The site on this resolvase/invertase-type recombinase catalytic domain-containing protein from Streptomyces poses a mixed chemical problem. Aromatic side chains lie beside charged residues and exposed loop backbone, so a binder has to cover a greasy surface without leaving buried polar groups unpaired.

Target sequence: MGVERFKVIVYVCTAANADLSLSRQECIEHAEMYGWDVVATIVDNTGLSAPQGRTGLSEAVERIKANEAGAILTAYRSMISPRQDEYDQIVAEVEEVGGFLAVRDRER

Starting nanobody, 112 residues: EVQLVESGGGLVQAGGSLRLSCVASGIIPGDYMQAWYRQPPGNERDWVATIYGKRTHYADSVKGRFTVSRDNAKNTLYLQMNSLEPEDTATYYCWDFGSGIWGQGTLVTVSS

Computed backbone of the complex, before any changes:
């Protein structure tokens, strides 16, 4: 019997940052420090200019709704949205389906 | 400055119960994720339970026996531990995601 870990989905989005692989790795390393199980890593390559076209974020929310994980982990607040109102709406969406939006570095 | 202080650990016989407390000082918003972990002697730190909002999650090994809860007015996280087994022997830590801070730990020893 293995140790059960709290399950998370890592989400990263290209937001004019060329270090997407670094941001992904930082999330994985921090999940390991927290003892979390990363059940999927989802990447949006469309940037932040088309939030409705971010199918990866929509998939992450659907997996939370399906109880595949308890949280979405991302590297920066700006990977969700640089706009406070959009950010708050996405947080509310995640919470409505029973999840938590975990942001490693809320200052970026 | 955020500080987390666990208490309530001790020696208990198998089948017994303990209630751990984690008192937070500083700014810990009530909507942030908090968790209990434990580190058995000579082993890695293991996840026990997570709470955020009204949702709770538990490791399979403690489900049905342990209950995590929070009193936001007292800024205190609780872990109610029932039907304790020798395998529950560990140092128990509380953790706050928002601050990234761990408590100092409280030792729970369950004798057979």
């Amino acid at each position: 019997m293995g140790v059960e870990r709290f399950k998370v989905i890592v989400y990263v989005c290209t937001a004019a940052n060329a270090d997407l692989s670094l941001s992904r790795q930082e999330c994985i390393e921090h999940a390991e420090m927290y003892g979390w199980d990363v059940v999927a890593t989802i990447v949006d390559n469309t940037g932040l200019s088309a939030p409705q076209g971010r199918t990866g974020l929509s998939e992450a929310v659907e997996r939370i709704k399906a109880n595949e994980a308890g949280a979405i982990l991302t590297a920066y607040r700006s990977m969700i949205s640089p706009r406070q109102d959009e950010y708050d709406q996405i947080v509310a969406e995640v919470e409505e389906v029973g999840g938590f939006l975990a942001v490693r570095d809320r200052e970026r | 400055e955020v500080q987390l202080v666990e208490s309530g650990g001790g020696l208990v016989q198998a089948g017994g119960s303990l209630r751990l407390s984690c008192v937070a000082s500083g700014i810990i918003p009530g909507d942030y994720m908090q968790a209990w972990y434990r580190q058995p002697p000579g082993n890695e730190r293991d996840w026990v339970a997570t709470i955020y909002g009204k949702r709770t999650h538990y490791a399979d090994s403690v489900k049905g026996r342990f209950t995590v809860s929070r009193d936001n007015a007292k800024n205190t996280l609780y872990l109610q531990m029932n039907s304790l087994e020798p395998e529950d022997t560990a140092t128990y830590y509380c953790w706050d995601f928002g601050s990234g801070i761990w408590g100092q730990g409280t030792l729970v020893t369950v004798s057979s």

All structures are predictions, and every effect on binding is computed from them, not measured. Numbering is sequential along each chain, with no antibody scheme, and mutations are always in the binder.

## Trial 1: Y52L and F97V

Y52L with F97V: a far worse binder, as predicted. In the starting design, Tyr52 in CDR2 lies against target Phe6, Gly99 and Phe100 and hydrogen-bonds to nearby backbone. Phe97 in CDR3 covers target Tyr34, Trp36, Phe100, Ala102 and Val103. Without both rings, the binder cannot be placed reliably, and the blame cannot be divided.

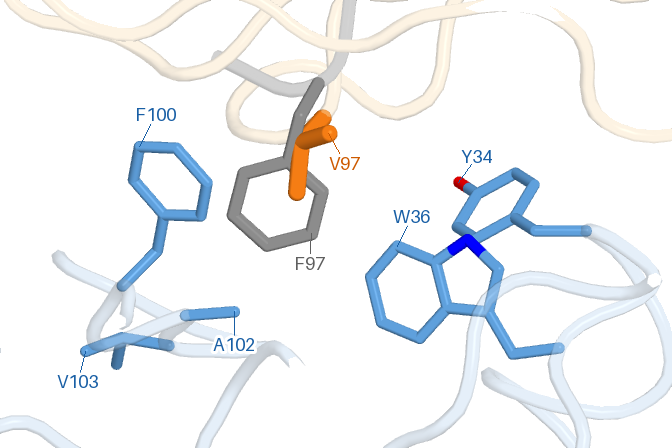
F97V beside target Tyr34, Trp36 and Phe100, with the old side chain gray, the new orange and target residues blue. Here and below, any dashes link polar atoms that lie close in one sampled model; some don't hold up in repeat predictions, and the text doesn't count them.

## Trial 2: Y32D and F97I

With Y32D and F97I, predicted binding gets far worse. Tyr32 in CDR1 only grazes target Phe100 and Arg106, so losing the broad Phe97 contact is the likelier cause. No trustworthy complex emerges to check this.

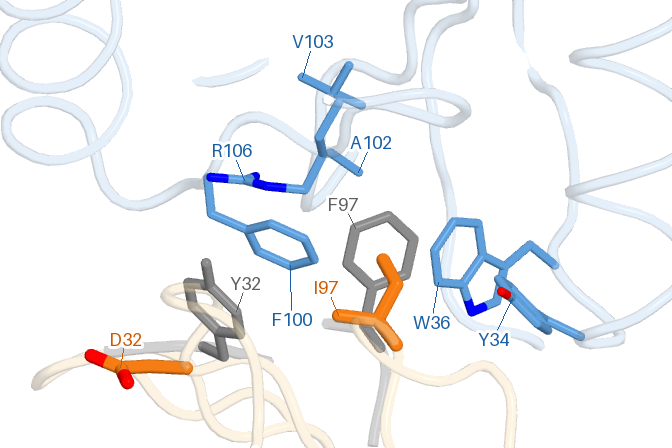
F97I and Y32D near target Trp36, Phe100 and Arg106.

## Trial 3: M33R and F97I

Mutant M33R with F97I; modelled binding is greatly diminished. Met33 in CDR1 sits among target Phe6, Trp36 and Phe100, probably a poor place for a charge. However, Phe97 is lost too, and the binder's placement is again uncertain.

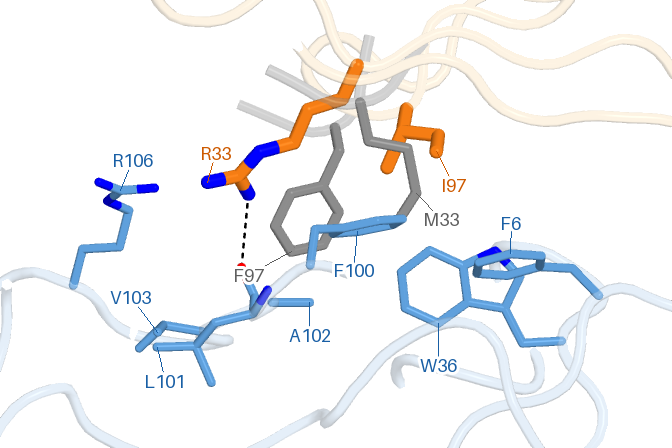
F97I and M33R near target Phe6, Trp36 and Phe100.

## Trial 4: R55I and F97Y

R55I with F97Y: a better predicted binder, and the new working design. Arg55 in CDR2 touches target Gly98, while isoleucine also reaches Glu95. Tyr97 keeps a ring against target Tyr34 and Trp36 and adds packing and a hydrogen bond to His30, though its strand contacts drop away in this model. Either mutation could supply the gain.

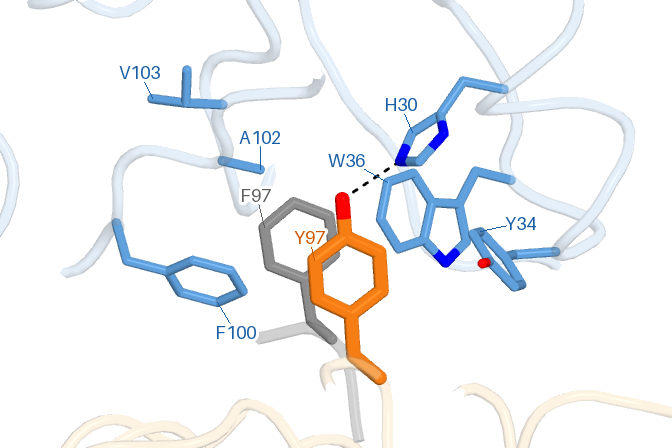
F97Y with target His30, Tyr34 and Trp36.

## Trial 5: W95I

When it comes to W95I, computed binding stays about where it was. Trp95 in CDR3 spans target Tyr34 and Trp36, whereas isoleucine reaches only Tyr34, and binder Tyr97 loses target His30. New packing by binder Met33 and Ile55 may compensate. The working design keeps Trp95.

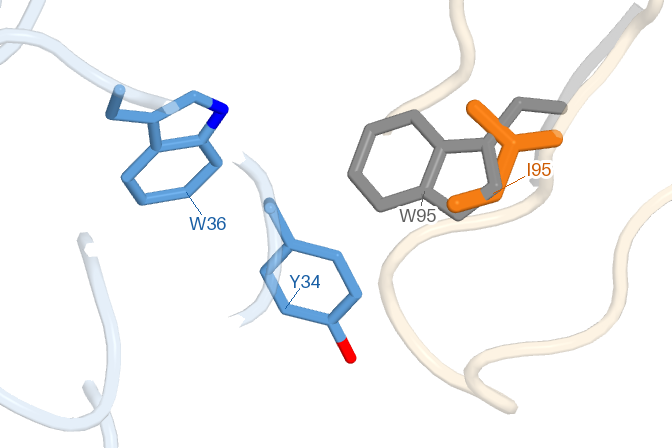
W95I beside target Tyr34 and Trp36.

## Trial 6: I55L and Y97A

Mutant I55L with Y97A; predicted binding is sharply diminished. Leu55 keeps target Glu95 and trades Gly98 for Phe100. Ala97 merely brushes target Tyr34, giving up His30 and Trp36, which probably accounts for much of the loss.

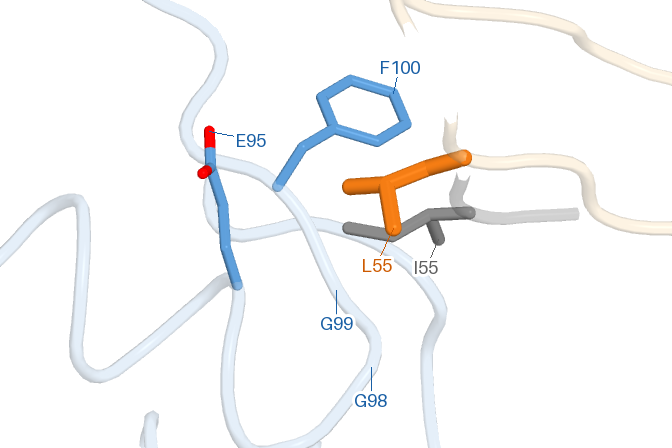
I55L near target Glu95, Gly98 and Phe100.

## Trial 7: W95Y

W95Y: a far worse binder in the model. Tyr95 hydrogen-bonds to target Tyr34 but misses Trp36, and binder Tyr97 loses target His30. Isoleucine loses the same contacts without penalty, so these losses alone do not explain the result.

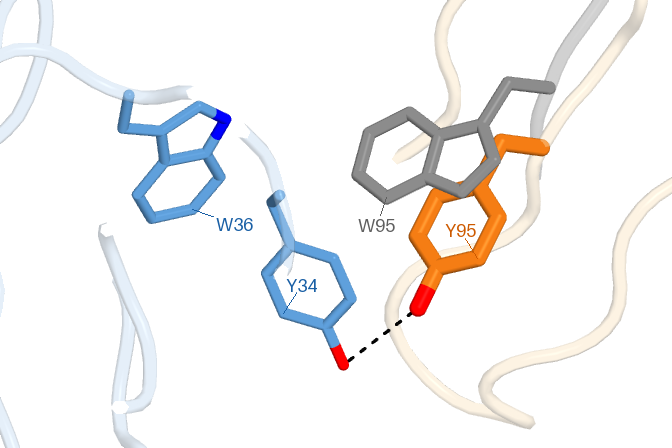
W95Y beside target Tyr34 and Trp36.

## Trial 8: G53R

With G53R, predicted binding gets better. Gly53 in CDR2 has no steady partner, but arginine forms a salt bridge with Glu95 on a target helix. That charge pairing plausibly drives the gain, perhaps helped by a new hydrogen bond from binder Tyr32 to target Arg106. Arg53 joins the working design.

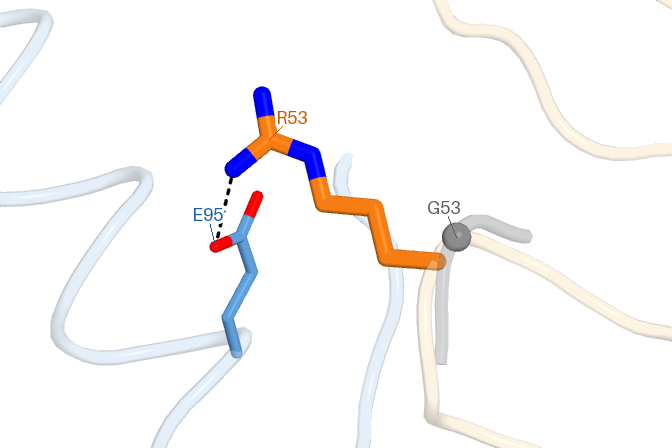
G53R with target Glu95.

## Trial 9: I55L

Mutant I55L; computed binding is diminished. Leucine keeps the contacts with target Glu95 and Gly98 and adds Gly99, so the contacts offer no explanation. The drop is smaller than in trial 6, which supports a separate cost for Y97A.

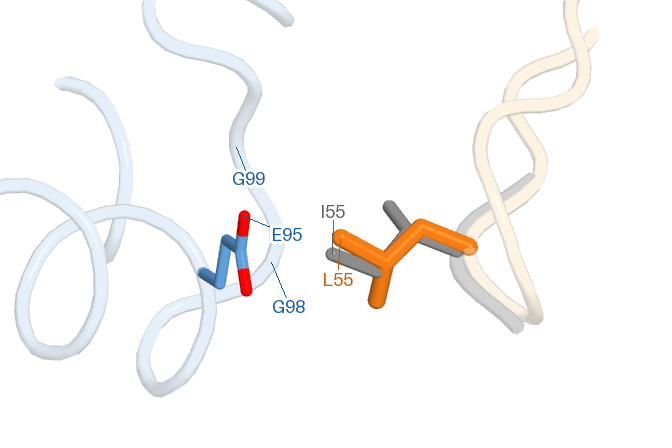
I55L near target Glu95, Gly98 and Gly99.

## Trial 10: T50Y and G100L

T50Y with G100L: a far worse predicted binder. Tyr50 in CDR2 touches target Phe6, as threonine does, and Leu100 in CDR3 firms up a faint contact with target Tyr34. Yet binder Met33 loses target Phe6, and framework Trp47 loses its backbone hydrogen bond to target Glu4. The extra bulk may pry these apart.

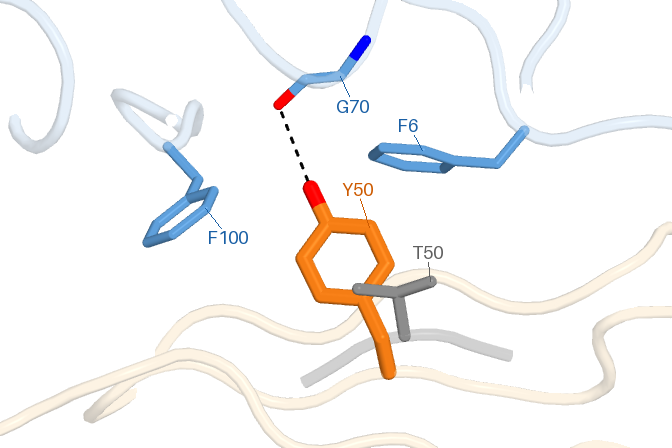
T50Y near target Phe6, Gly70 and Phe100.

## Trial 11: H57Q and W95Y

For H57Q and W95Y, modelled binding gets far worse. Gln57 in CDR2 preserves histidine's packing on target Phe6 and Gly70 and its hydrogen bond to the Gly98 backbone. Tyr95 again misses target Trp36 and, given trial 7, is the main suspect.

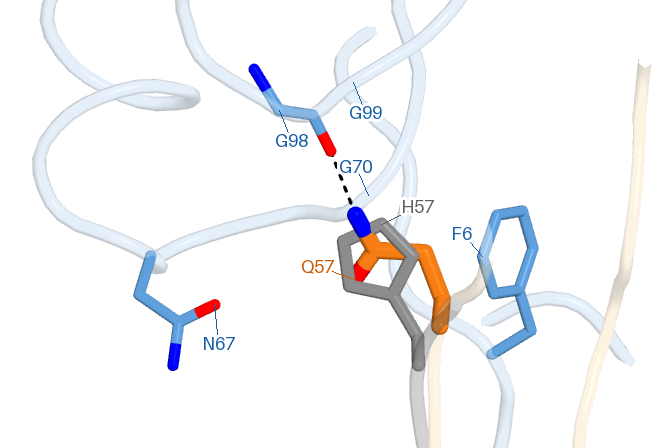
H57Q near target Phe6, Gly70 and Gly98.

## Trial 12: G100N

Mutant G100N; predicted binding is essentially preserved. Asparagine rests on target Tyr34, which glycine hardly reaches, but binder Tyr32 and Met33 lose target Arg106 and Phe6, respectively. These changes may cancel out. The working design keeps Gly100.

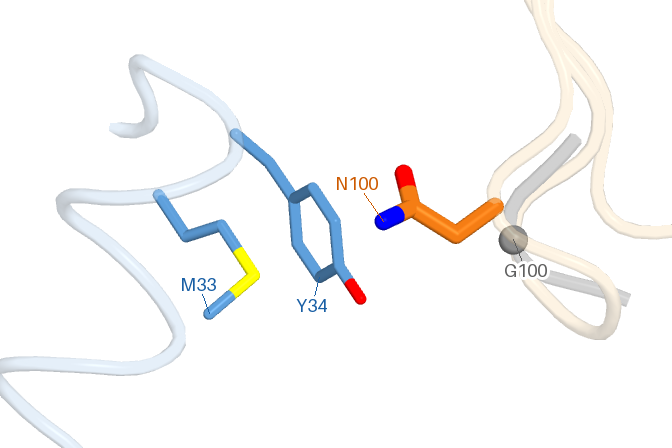
G100N beside the target's Met33 and Tyr34.

## Trial 13: H57N and W95F

H57N with W95F: a far worse binder by computation. Asn57 keeps target Phe6 but loses Gly70 and the bond to the Gly98 backbone. Phe95 touches target Tyr34 but not Trp36. Both replacements may lack reach, though their effects are not separated.

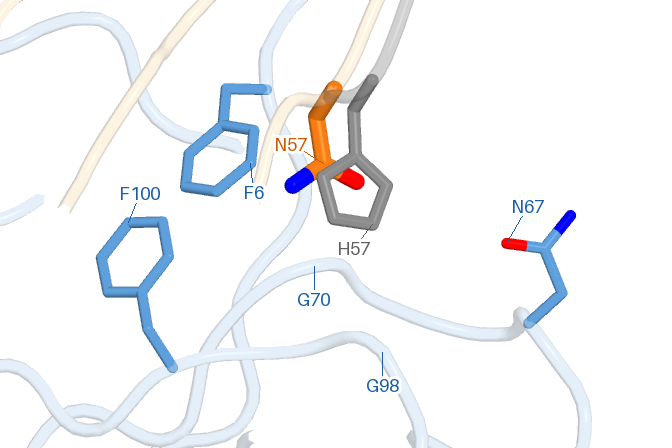
H57N near target Phe6, Gly70 and Gly98.

## Trial 14: P29S and I55N

With P29S and I55N, predicted binding gets better, and both enter the working design. Where isoleucine only packs, Asn55 hydrogen-bonds to the backbone of target Glu95 and Gly99 while still touching Gly98. An amide plausibly suits this exposed backbone. Position 29 in CDR1 has no steady contact either way, but could influence loop shape.

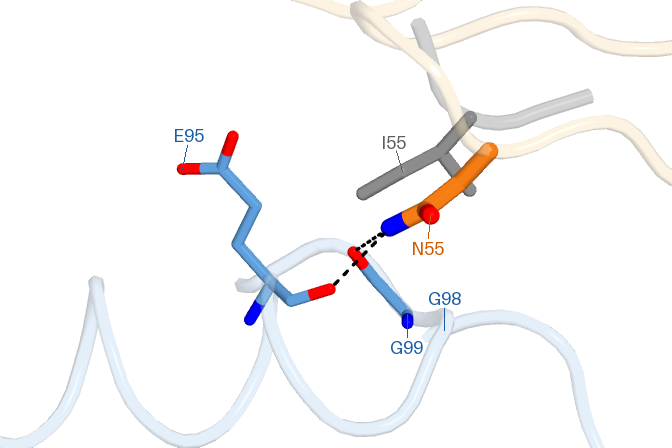
I55N with target Glu95, Gly98 and Gly99.

## Trial 15: Y32E and Y52R

Mutant Y32E with Y52R; expected binding is diminished. Glu32 forms a salt bridge with target Arg106, and Arg52 with target Glu95, partners the tyrosines already touch. Meanwhile, binder positions 32 and 97 lose target Phe100. The ion pairs may not repay the lost ring packing, especially as binder Arg53 already engages that glutamate.

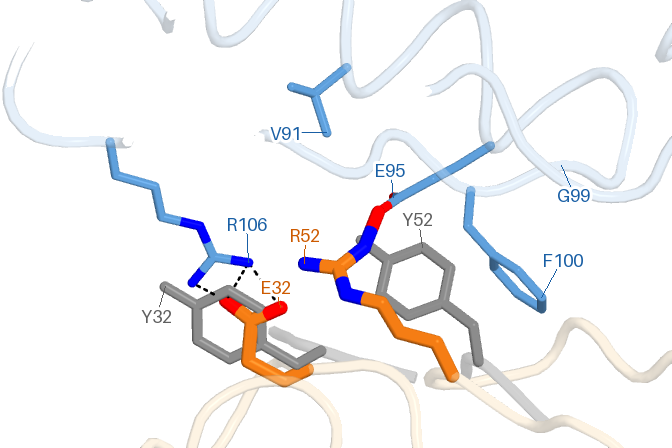
Y52R and Y32E with target Glu95, Phe100 and Arg106.

## Trial 16: Y97W and G100T

Y97W with G100T: no real change in predicted binding. Trp97 keeps the target's Tyr34, Trp36, Phe100 and Ala102, exchanging His30 for Val103 and Arg104. Thr100 settles against target Tyr34. Wider packing may offset the lost hydrogen bond. Neither mutation is kept.

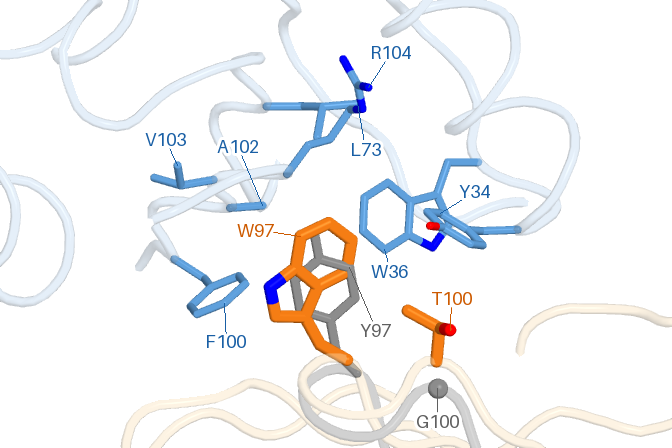
Y97W and G100T near target Tyr34, Trp36 and Arg104.

## Trial 17: Y97V and G98W

When it comes to Y97V and G98W, computed binding gets far worse. Val97 retains only target Tyr34 and Trp36. Binder Gly98 skims target Arg106, while tryptophan there reaches Ala102. A ring next door apparently cannot replace the one at 97, and may itself be disruptive.

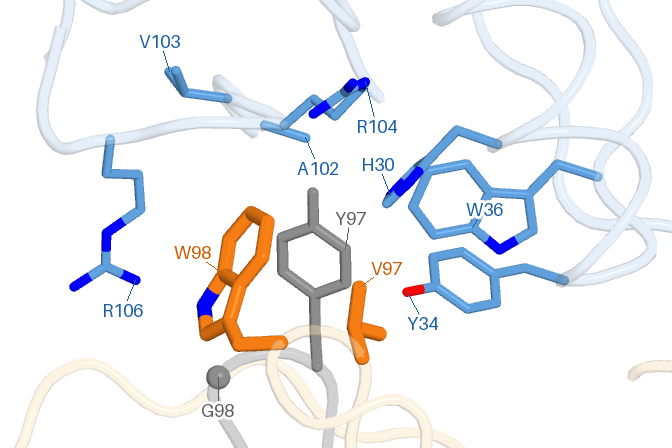
Y97V and G98W near target Tyr34, Trp36 and Ala102.

## Trial 18: Y52D and W95I

Mutant Y52D with W95I; predicted binding is greatly diminished. The binder shifts, Asp52 keeps target Phe100 but loses Glu95, and Ile95 misses target Trp36. Since W95I alone is tolerated in an earlier design, suspicion falls on Asp52, which removes a ring and puts an acid near target Glu95.

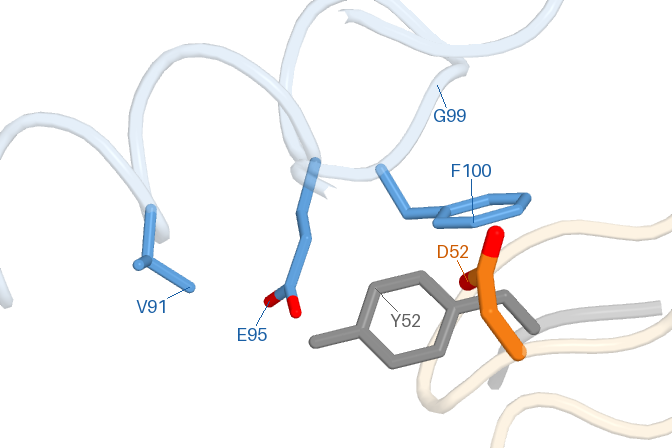
Y52D near target Glu95, Gly99 and Phe100.

## The resulting design

The best design comes from trial 14. It carries P29S, G53R, R55N and F97Y relative to the start and is predicted to bind far better.

Final sequence: EVQLVESGGGLVQAGGSLRLSCVASGIISGDYMQAWYRQPPGNERDWVATIYRKNTHYADSVKGRFTVSRDNAKNTLYLQMNSLEPEDTATYYCWDYGSGIWGQGTLVTVSS

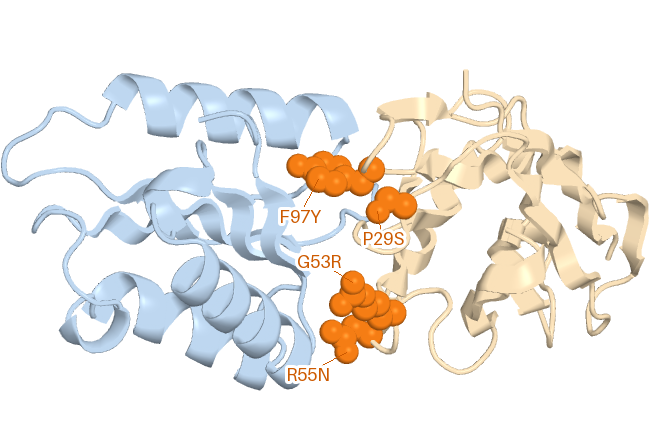
The final complex, with the target pale blue, the binder pale orange and the changed side chains as orange spheres.

## What the target wants

The predictions favor a large aromatic at binder position 97, tyrosine or perhaps tryptophan, against target Tyr34, Trp36 and Phe100. Binder Trp95 and Met33 share this aromatic surface, with isoleucine tolerated at 95. Binder Tyr32 and Tyr52 also meet target Phe100, while framework residues hold the target's N-terminal loop.

At the polar edge, the favored design has arginine at 53 to pair with target Glu95, plus asparagine at 55 and histidine at 57 to hydrogen-bond to target backbone.

The predictions disfavor small or branched aliphatic residues at 97, tyrosine at 95 and leucine at 55. Paired mutations also caution against charges at 32, 33 and 52, and against adding bulk at 50 and 100 together. A new contact is most promising when the existing aromatic packing survives it.